Fitting a nanobody to a Bacillales thioredoxin family protein

How can a binder cover a patch where oily side chains lie next to charged ones? On this thioredoxin family protein from Bacillales, a mostly helical site mixes methionine, valine, proline and tyrosine with lysine and glutamate. Burying nonpolar groups is generally favorable, but burying a charge is costly unless it finds a partner.

Target sequence: MNEWTKEQFLKRLEKGDSGTLYLYTPLCGTCKVAGKMVEVLHEMFPKLSMGKADVNYLPDLAGKFQIESVPCLLLFKNGEVIEKIYAFYSVPFLYEKLTSL

Starting nanobody (VHH) sequence: QVQLQESGGGLVQAGGSLRLSCTTSGRLASNAINSWFRQAPGEEREFVGAISVLSGPTWYADSVKGRFTISRDNAKNTFYLQMNSLKTEDTAVYYCAAFELVDIGGELGLMEYWGQGTQVTVSS

Residues are numbered sequentially along each chain, not by an antibody scheme. Every structure and binding effect described here is predicted by computation, and none is measured in a laboratory. Each variant makes one mutation in the incumbent, the best binder so far, and is compared with it.

Variant 1. Problem: The binder's Ile33, in CDR1, rests against target Val91. What does Ile33Met do? Solution: Predicted affinity increases, and this variant becomes the incumbent. The pose shifts, and Met33 reaches target Met44, Val91, Pro92 and Tyr95. Binder Asp62 gains a salt bridge to target Lys47, while binder Phe99 and Leu101 pick up target Met44 and Met37, respectively. In exchange, binder Phe37 leaves target Glu43, and binder Trp59 leaves target Met44 and Val91. A flexible, unbranched side chain probably follows this nonpolar surface better than isoleucine can.

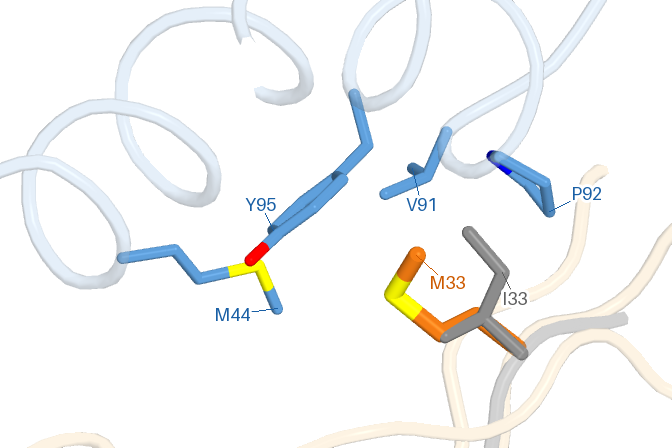
Ile33Met, with the old binder laid onto the new pose, shows the old side chain in gray, the new in orange, and target Met44, Val91, Pro92 and Tyr95 in blue. In every panel, a dashed line is a polar contact in that particular model; the text follows the consensus of the predictions, so the two can differ.

Variant 2. Problem: Ala32, in the binder's CDR1, only grazes target Pro92. What follows from Ala32Gly? Solution: Computed binding goes down, so alanine stays. Glycine grazes the same proline, and the contacts do not explain the loss. A more flexible backbone may hold the loop less steadily.

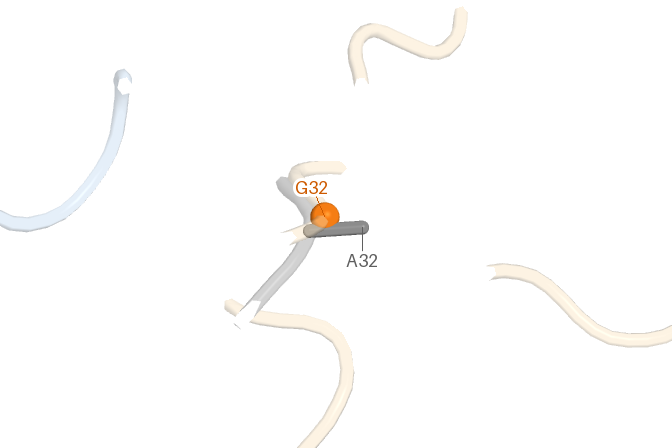
Ala32Gly is shown with no target residue near enough to be drawn.

Variant 3. Problem: Binder Met33 lies among target Met44, Val91, Pro92 and Tyr95. How does Met33Trp fare? Solution: Predicted binding is greatly reduced, and methionine is kept. The variant cannot be placed reliably on the target. The rigid indole ring is probably too bulky for the space that methionine fills.

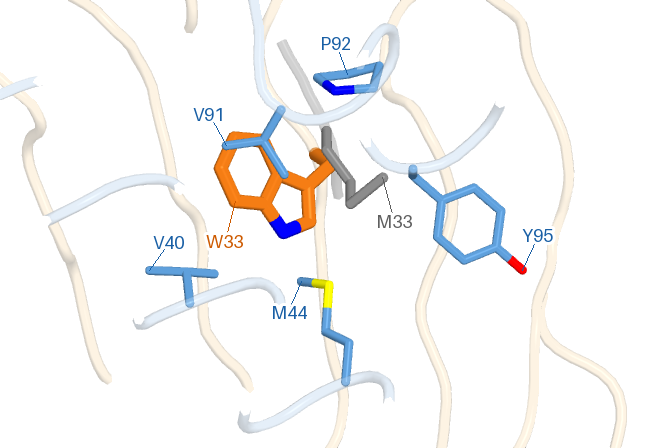
Met33Trp appears with target Val40, Met44, Val91, Pro92 and Tyr95.

Variant 4. Problem: Leu101, in the binder's CDR3, contacts target Met37 and Ser90. What happens with Leu101Asp? Solution: Predicted affinity decreases sharply, and the incumbent stands. No dependable pose emerges. Aspartate likely gives up nonpolar contact with the methionine and brings a charge that is costly to remove from water.

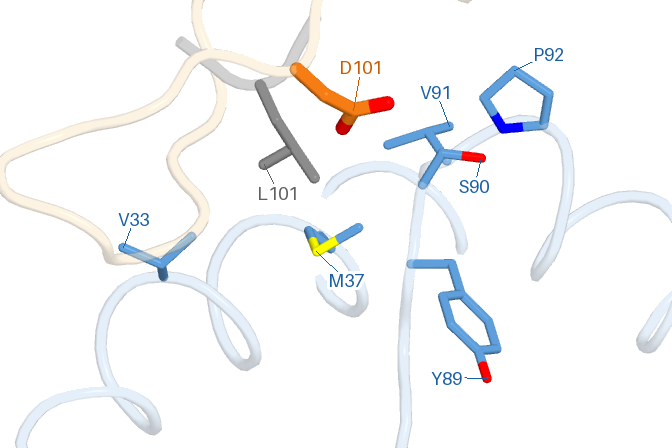
Leu101Asp is drawn with target Val33, Met37, Tyr89, Ser90, Val91 and Pro92.

Variant 5. Problem: The binder's Phe99, in CDR3, lies against Val40 and Met44 on a target helix. What is the effect of Phe99Leu? Solution: Computed binding goes down steeply, so phenylalanine remains. The modelled complex is uncertain. Leucine is also hydrophobic, which suggests that the ring's reach or flat shape matters here.

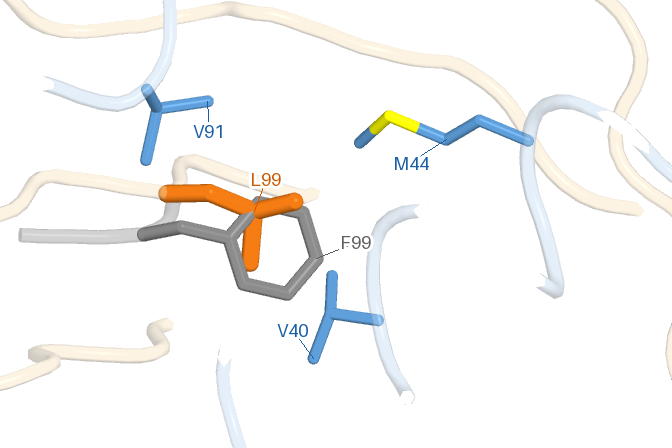
Phe99Leu is shown beside target Val40, Met44 and Val91.

Variant 6. Problem: Binder Phe99 still covers target Val40 and Met44. What does Phe99Gly bring? Solution: Predicted binding is much reduced, and the mutation is dropped. There is no trustworthy pose to inspect, but removing the side chain presumably leaves a gap over the helix and loosens CDR3.

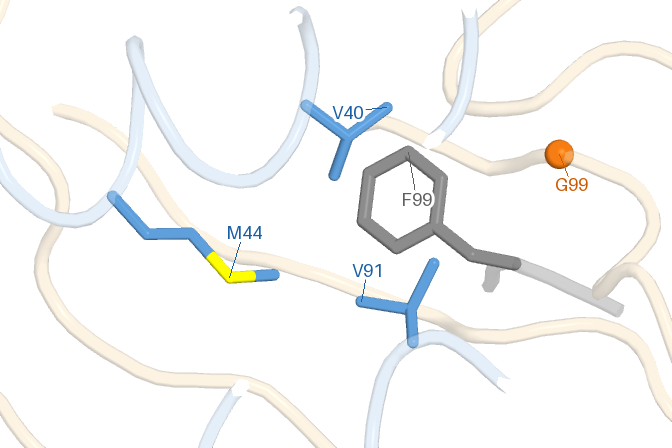
Phe99Gly is shown beside target Val40, Met44 and Val91.

Variant 7. Problem: Gly109, in the binder's CDR3, brushes target Val33. How does Gly109Glu compare? Solution: Computed binding goes up, and Glu109 joins the incumbent. It too only brushes Val33 and forms no salt bridge with the target, while binder Ser52, in CDR2, gains contact with target Pro92. The local contacts do not explain the gain, which may come indirectly through loop shape.

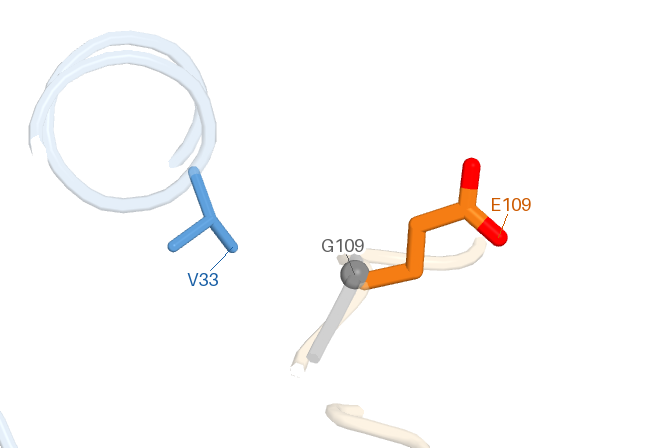
Gly109Glu appears with target Val33.

Variant 8. Problem: The binder's Leu110, in CDR3, leans on target Lys36 and Met37. What does Leu110Val do? Solution: There is a large decrease in predicted affinity, and leucine stays. The binder's placement becomes unreliable. Valine, shorter and branched next to the backbone, may be unable to reach the methionine and the hydrocarbon stem of the lysine.

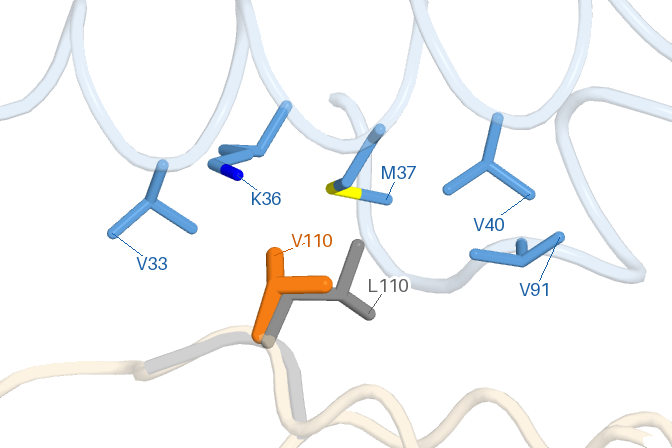
Leu110Val is drawn with target Val33, Lys36, Met37, Val40 and Val91.

Variant 9. Problem: With binder Leu110 against target Lys36 and Met37, what follows from Leu110Ile? Solution: Predicted binding is strongly reduced, leaving the incumbent in place. No convincing pose is found. The two residues are isomers, so shape is the likely cause: isoleucine, like valine, branches one carbon earlier than leucine.

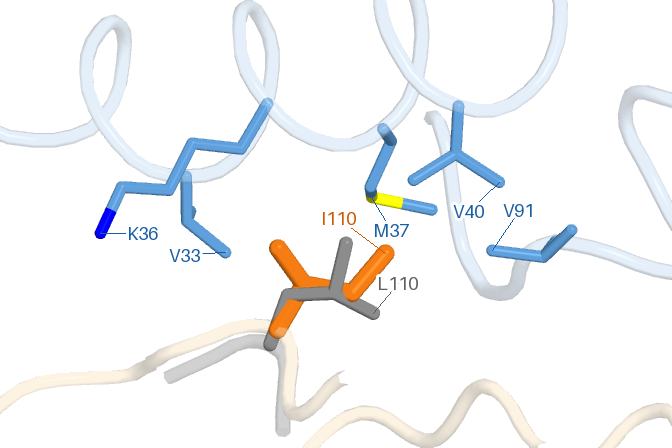
Leu110Ile is drawn with target Val33, Lys36, Met37, Val40 and Val91.

Variant 10. Problem: Leu54, in the binder's CDR2, has no consistent contact with the target. What happens with Leu54Gly? Solution: Predicted binding is improved, and the mutation is carried forward. Gly54 makes no lasting contact either, so the interface offers no direct explanation. Glycine may let the loop turn with less strain.

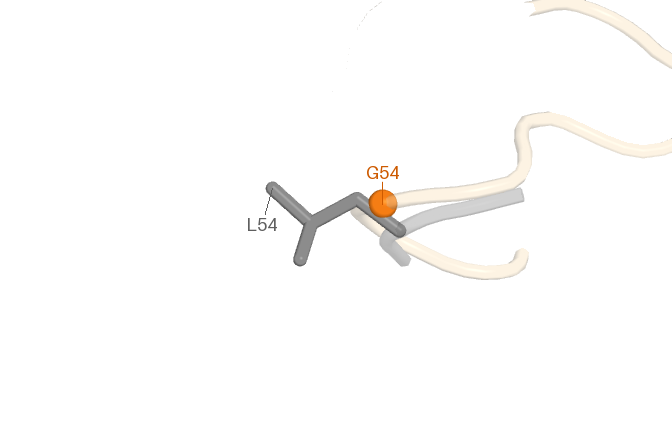
Leu54Gly is shown with no target residue near enough to be drawn.

Variant 11. Problem: The binder's Trp59, in CDR2, sits against target Pro92 and Tyr95. How does Trp59Tyr fare? Solution: Predicted affinity decreases, so tryptophan is retained. Tyr59 keeps target Tyr95 and adds packing and a hydrogen bond with target Glu96, but loses Pro92. A hydrogen bond that competes with water may not repay the loss of a broad ring against proline.

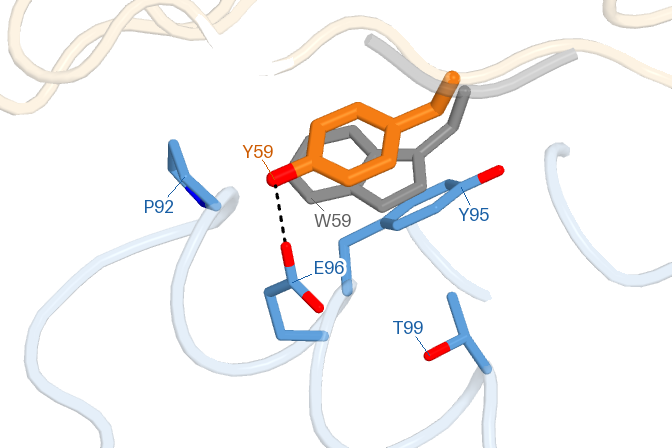
Trp59Tyr appears with target Pro92, Tyr95, Glu96 and Thr99.

Variant 12. Problem: Binder Ala32 makes only glancing contact with target Pro92. What is the effect of Ala32Tyr? Solution: Computed binding goes far down, and the variant is set aside. Tyr32 itself scarcely meets the proline, while binder Ser52 and Trp59 both lose their packing against it. The large ring seems to disturb how CDR2 sits on the target.

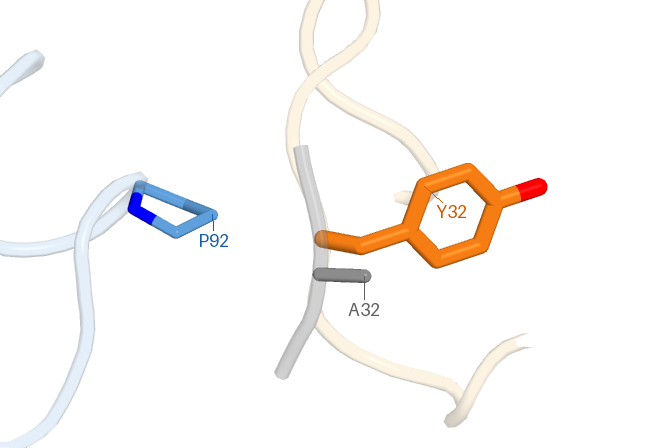
Ala32Tyr is shown beside target Pro92.

Variant 13. Problem: Asn31, in the binder's CDR1, lightly touches target Ser90, Val91 and Pro92. What does Asn31Leu bring? Solution: Predicted affinity decreases greatly, so asparagine stays. The pose is unresolved, and such faint original contacts do not account for the drop. The polar amide may support the loop's shape in a way that leucine cannot.

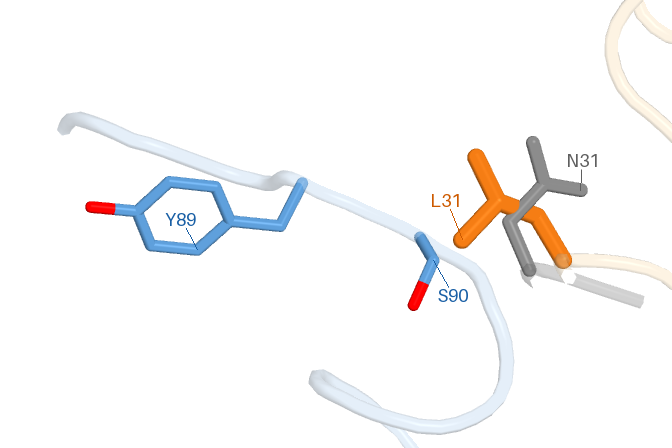
Asn31Leu is drawn with target Tyr89 and Ser90.

Variant 14. Problem: The binder's Ser35, at the end of CDR1, just reaches target Met44. How does Ser35His compare? Solution: Predicted binding is severely reduced, and the incumbent holds. No reliable arrangement of the complex emerges. A histidine ring may crowd the binder side chains gathered around that methionine.

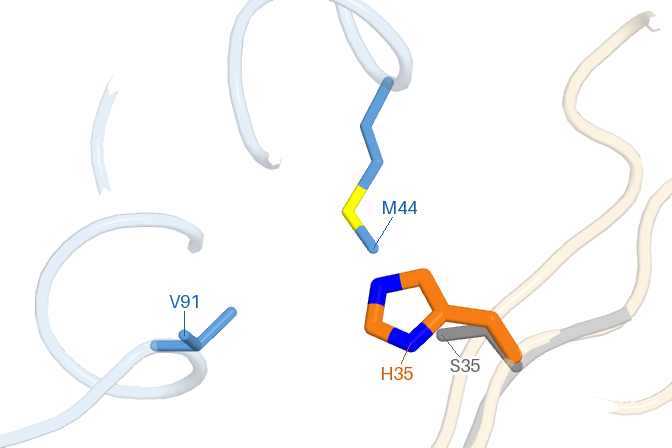
Ser35His, with the variant laid onto the earlier design's pose, appears with target Met44 and Val91.

Variant 15. Problem: Binder Met33 spans target Met44, Val91, Pro92 and Tyr95. What follows from Met33His? Solution: Computed binding goes down by a wide margin, and methionine remains. The new contacts cannot be assigned with confidence. A stiff, polar ring is probably a poor match for these largely nonpolar neighbors.

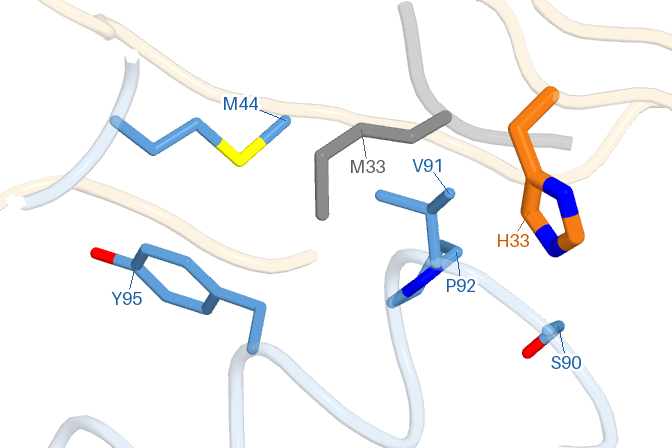
Met33His is shown with target Met44, Ser90, Val91, Pro92 and Tyr95.

Variant 16. Problem: Binder Ala32 skims target Pro92. What does Ala32Leu do? Solution: Predicted binding is heavily reduced, with no credible pose, and alanine is kept. Taken with glycine and tyrosine, this suggests a position that benefits from a methyl group but has little room for more.

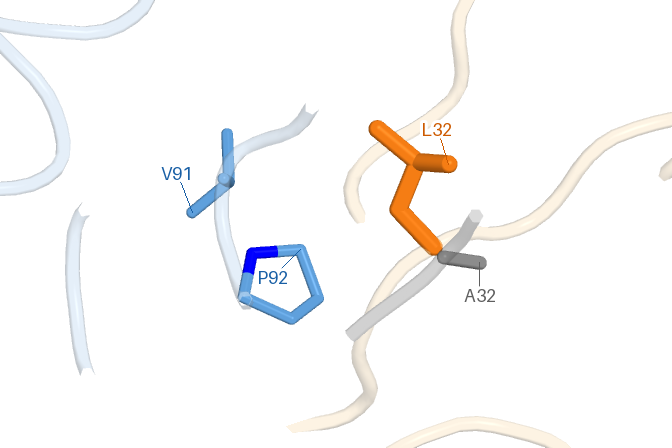
Ala32Leu appears with target Val91 and Pro92.

Variant 17. Problem: Binder Met33 contacts target Met44, Val91, Pro92 and Tyr95. What happens with Met33Ser? Solution: Predicted affinity decreases steeply, and the mutation is not kept. Of those partners Ser33 retains only Pro92, and binder Phe37 also loses target Met44. Serine is probably too short and polar to span this patch.

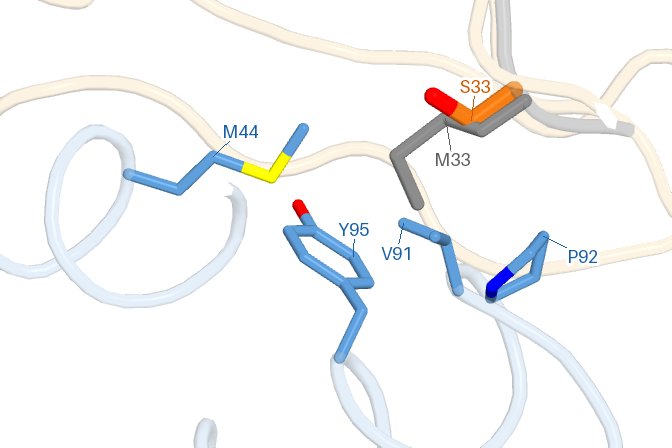
Met33Ser is drawn with target Met44, Val91, Pro92 and Tyr95.

The best design overall combines Ile33Met, Leu54Gly and Gly109Glu. Its predicted binding is greatly improved over the start, and its interface is modelled with confidence.

Final sequence: QVQLQESGGGLVQAGGSLRLSCTTSGRLASNAMNSWFRQAPGEEREFVGAISVGSGPTWYADSVKGRFTISRDNAKNTFYLQMNSLKTEDTAVYYCAAFELVDIGGELELMEYWGQGTQVTVSS

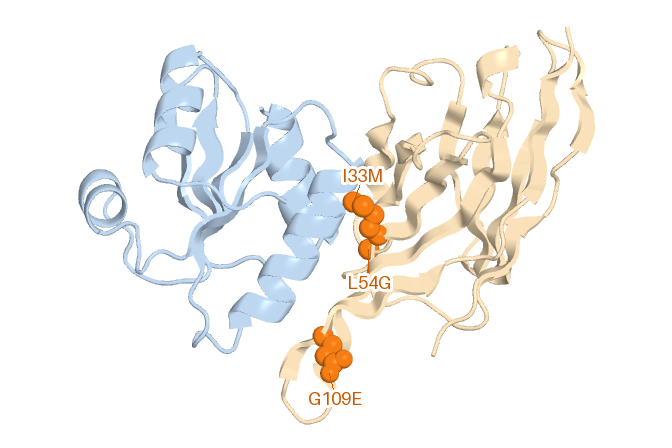
The whole final complex shows the target in pale blue and the binder in pale orange, with side chains that differ from the start as orange spheres.

What does this target want from a binder? The predictions favor closely fitted nonpolar side chains. A flexible methionine at binder position 33 links target Met44 with Val91, Pro92 and Tyr95. In CDR3, they favor an aromatic Phe99 over target Val40 and Met44, and leucines at 101 and 110 around target Met37, the latter also against target Lys36. In CDR2, the broad ring of Trp59 covers target Pro92 and Tyr95, with binder Ser52 also on the proline.

The framework takes part too, although no variant tests it. Its Phe37 and Phe47 meet target Met44, and its Arg45 and Asp62 form salt bridges with target Glu43 and Lys47, respectively. Where contact is faint or absent, the predictions favor the binder's small Ala32 and Ser35, polar Asn31, and Gly54 and Glu109, possibly for their effects on loop shape.

In the binder, the predictions argue against rings or short side chains at 33, a smaller residue at 99, a negative charge at 101 and branching next to the backbone at 110. They also disfavor added bulk at 32 or 35, glycine at 32, and trading the proline contact at 59 for a hydrogen bond.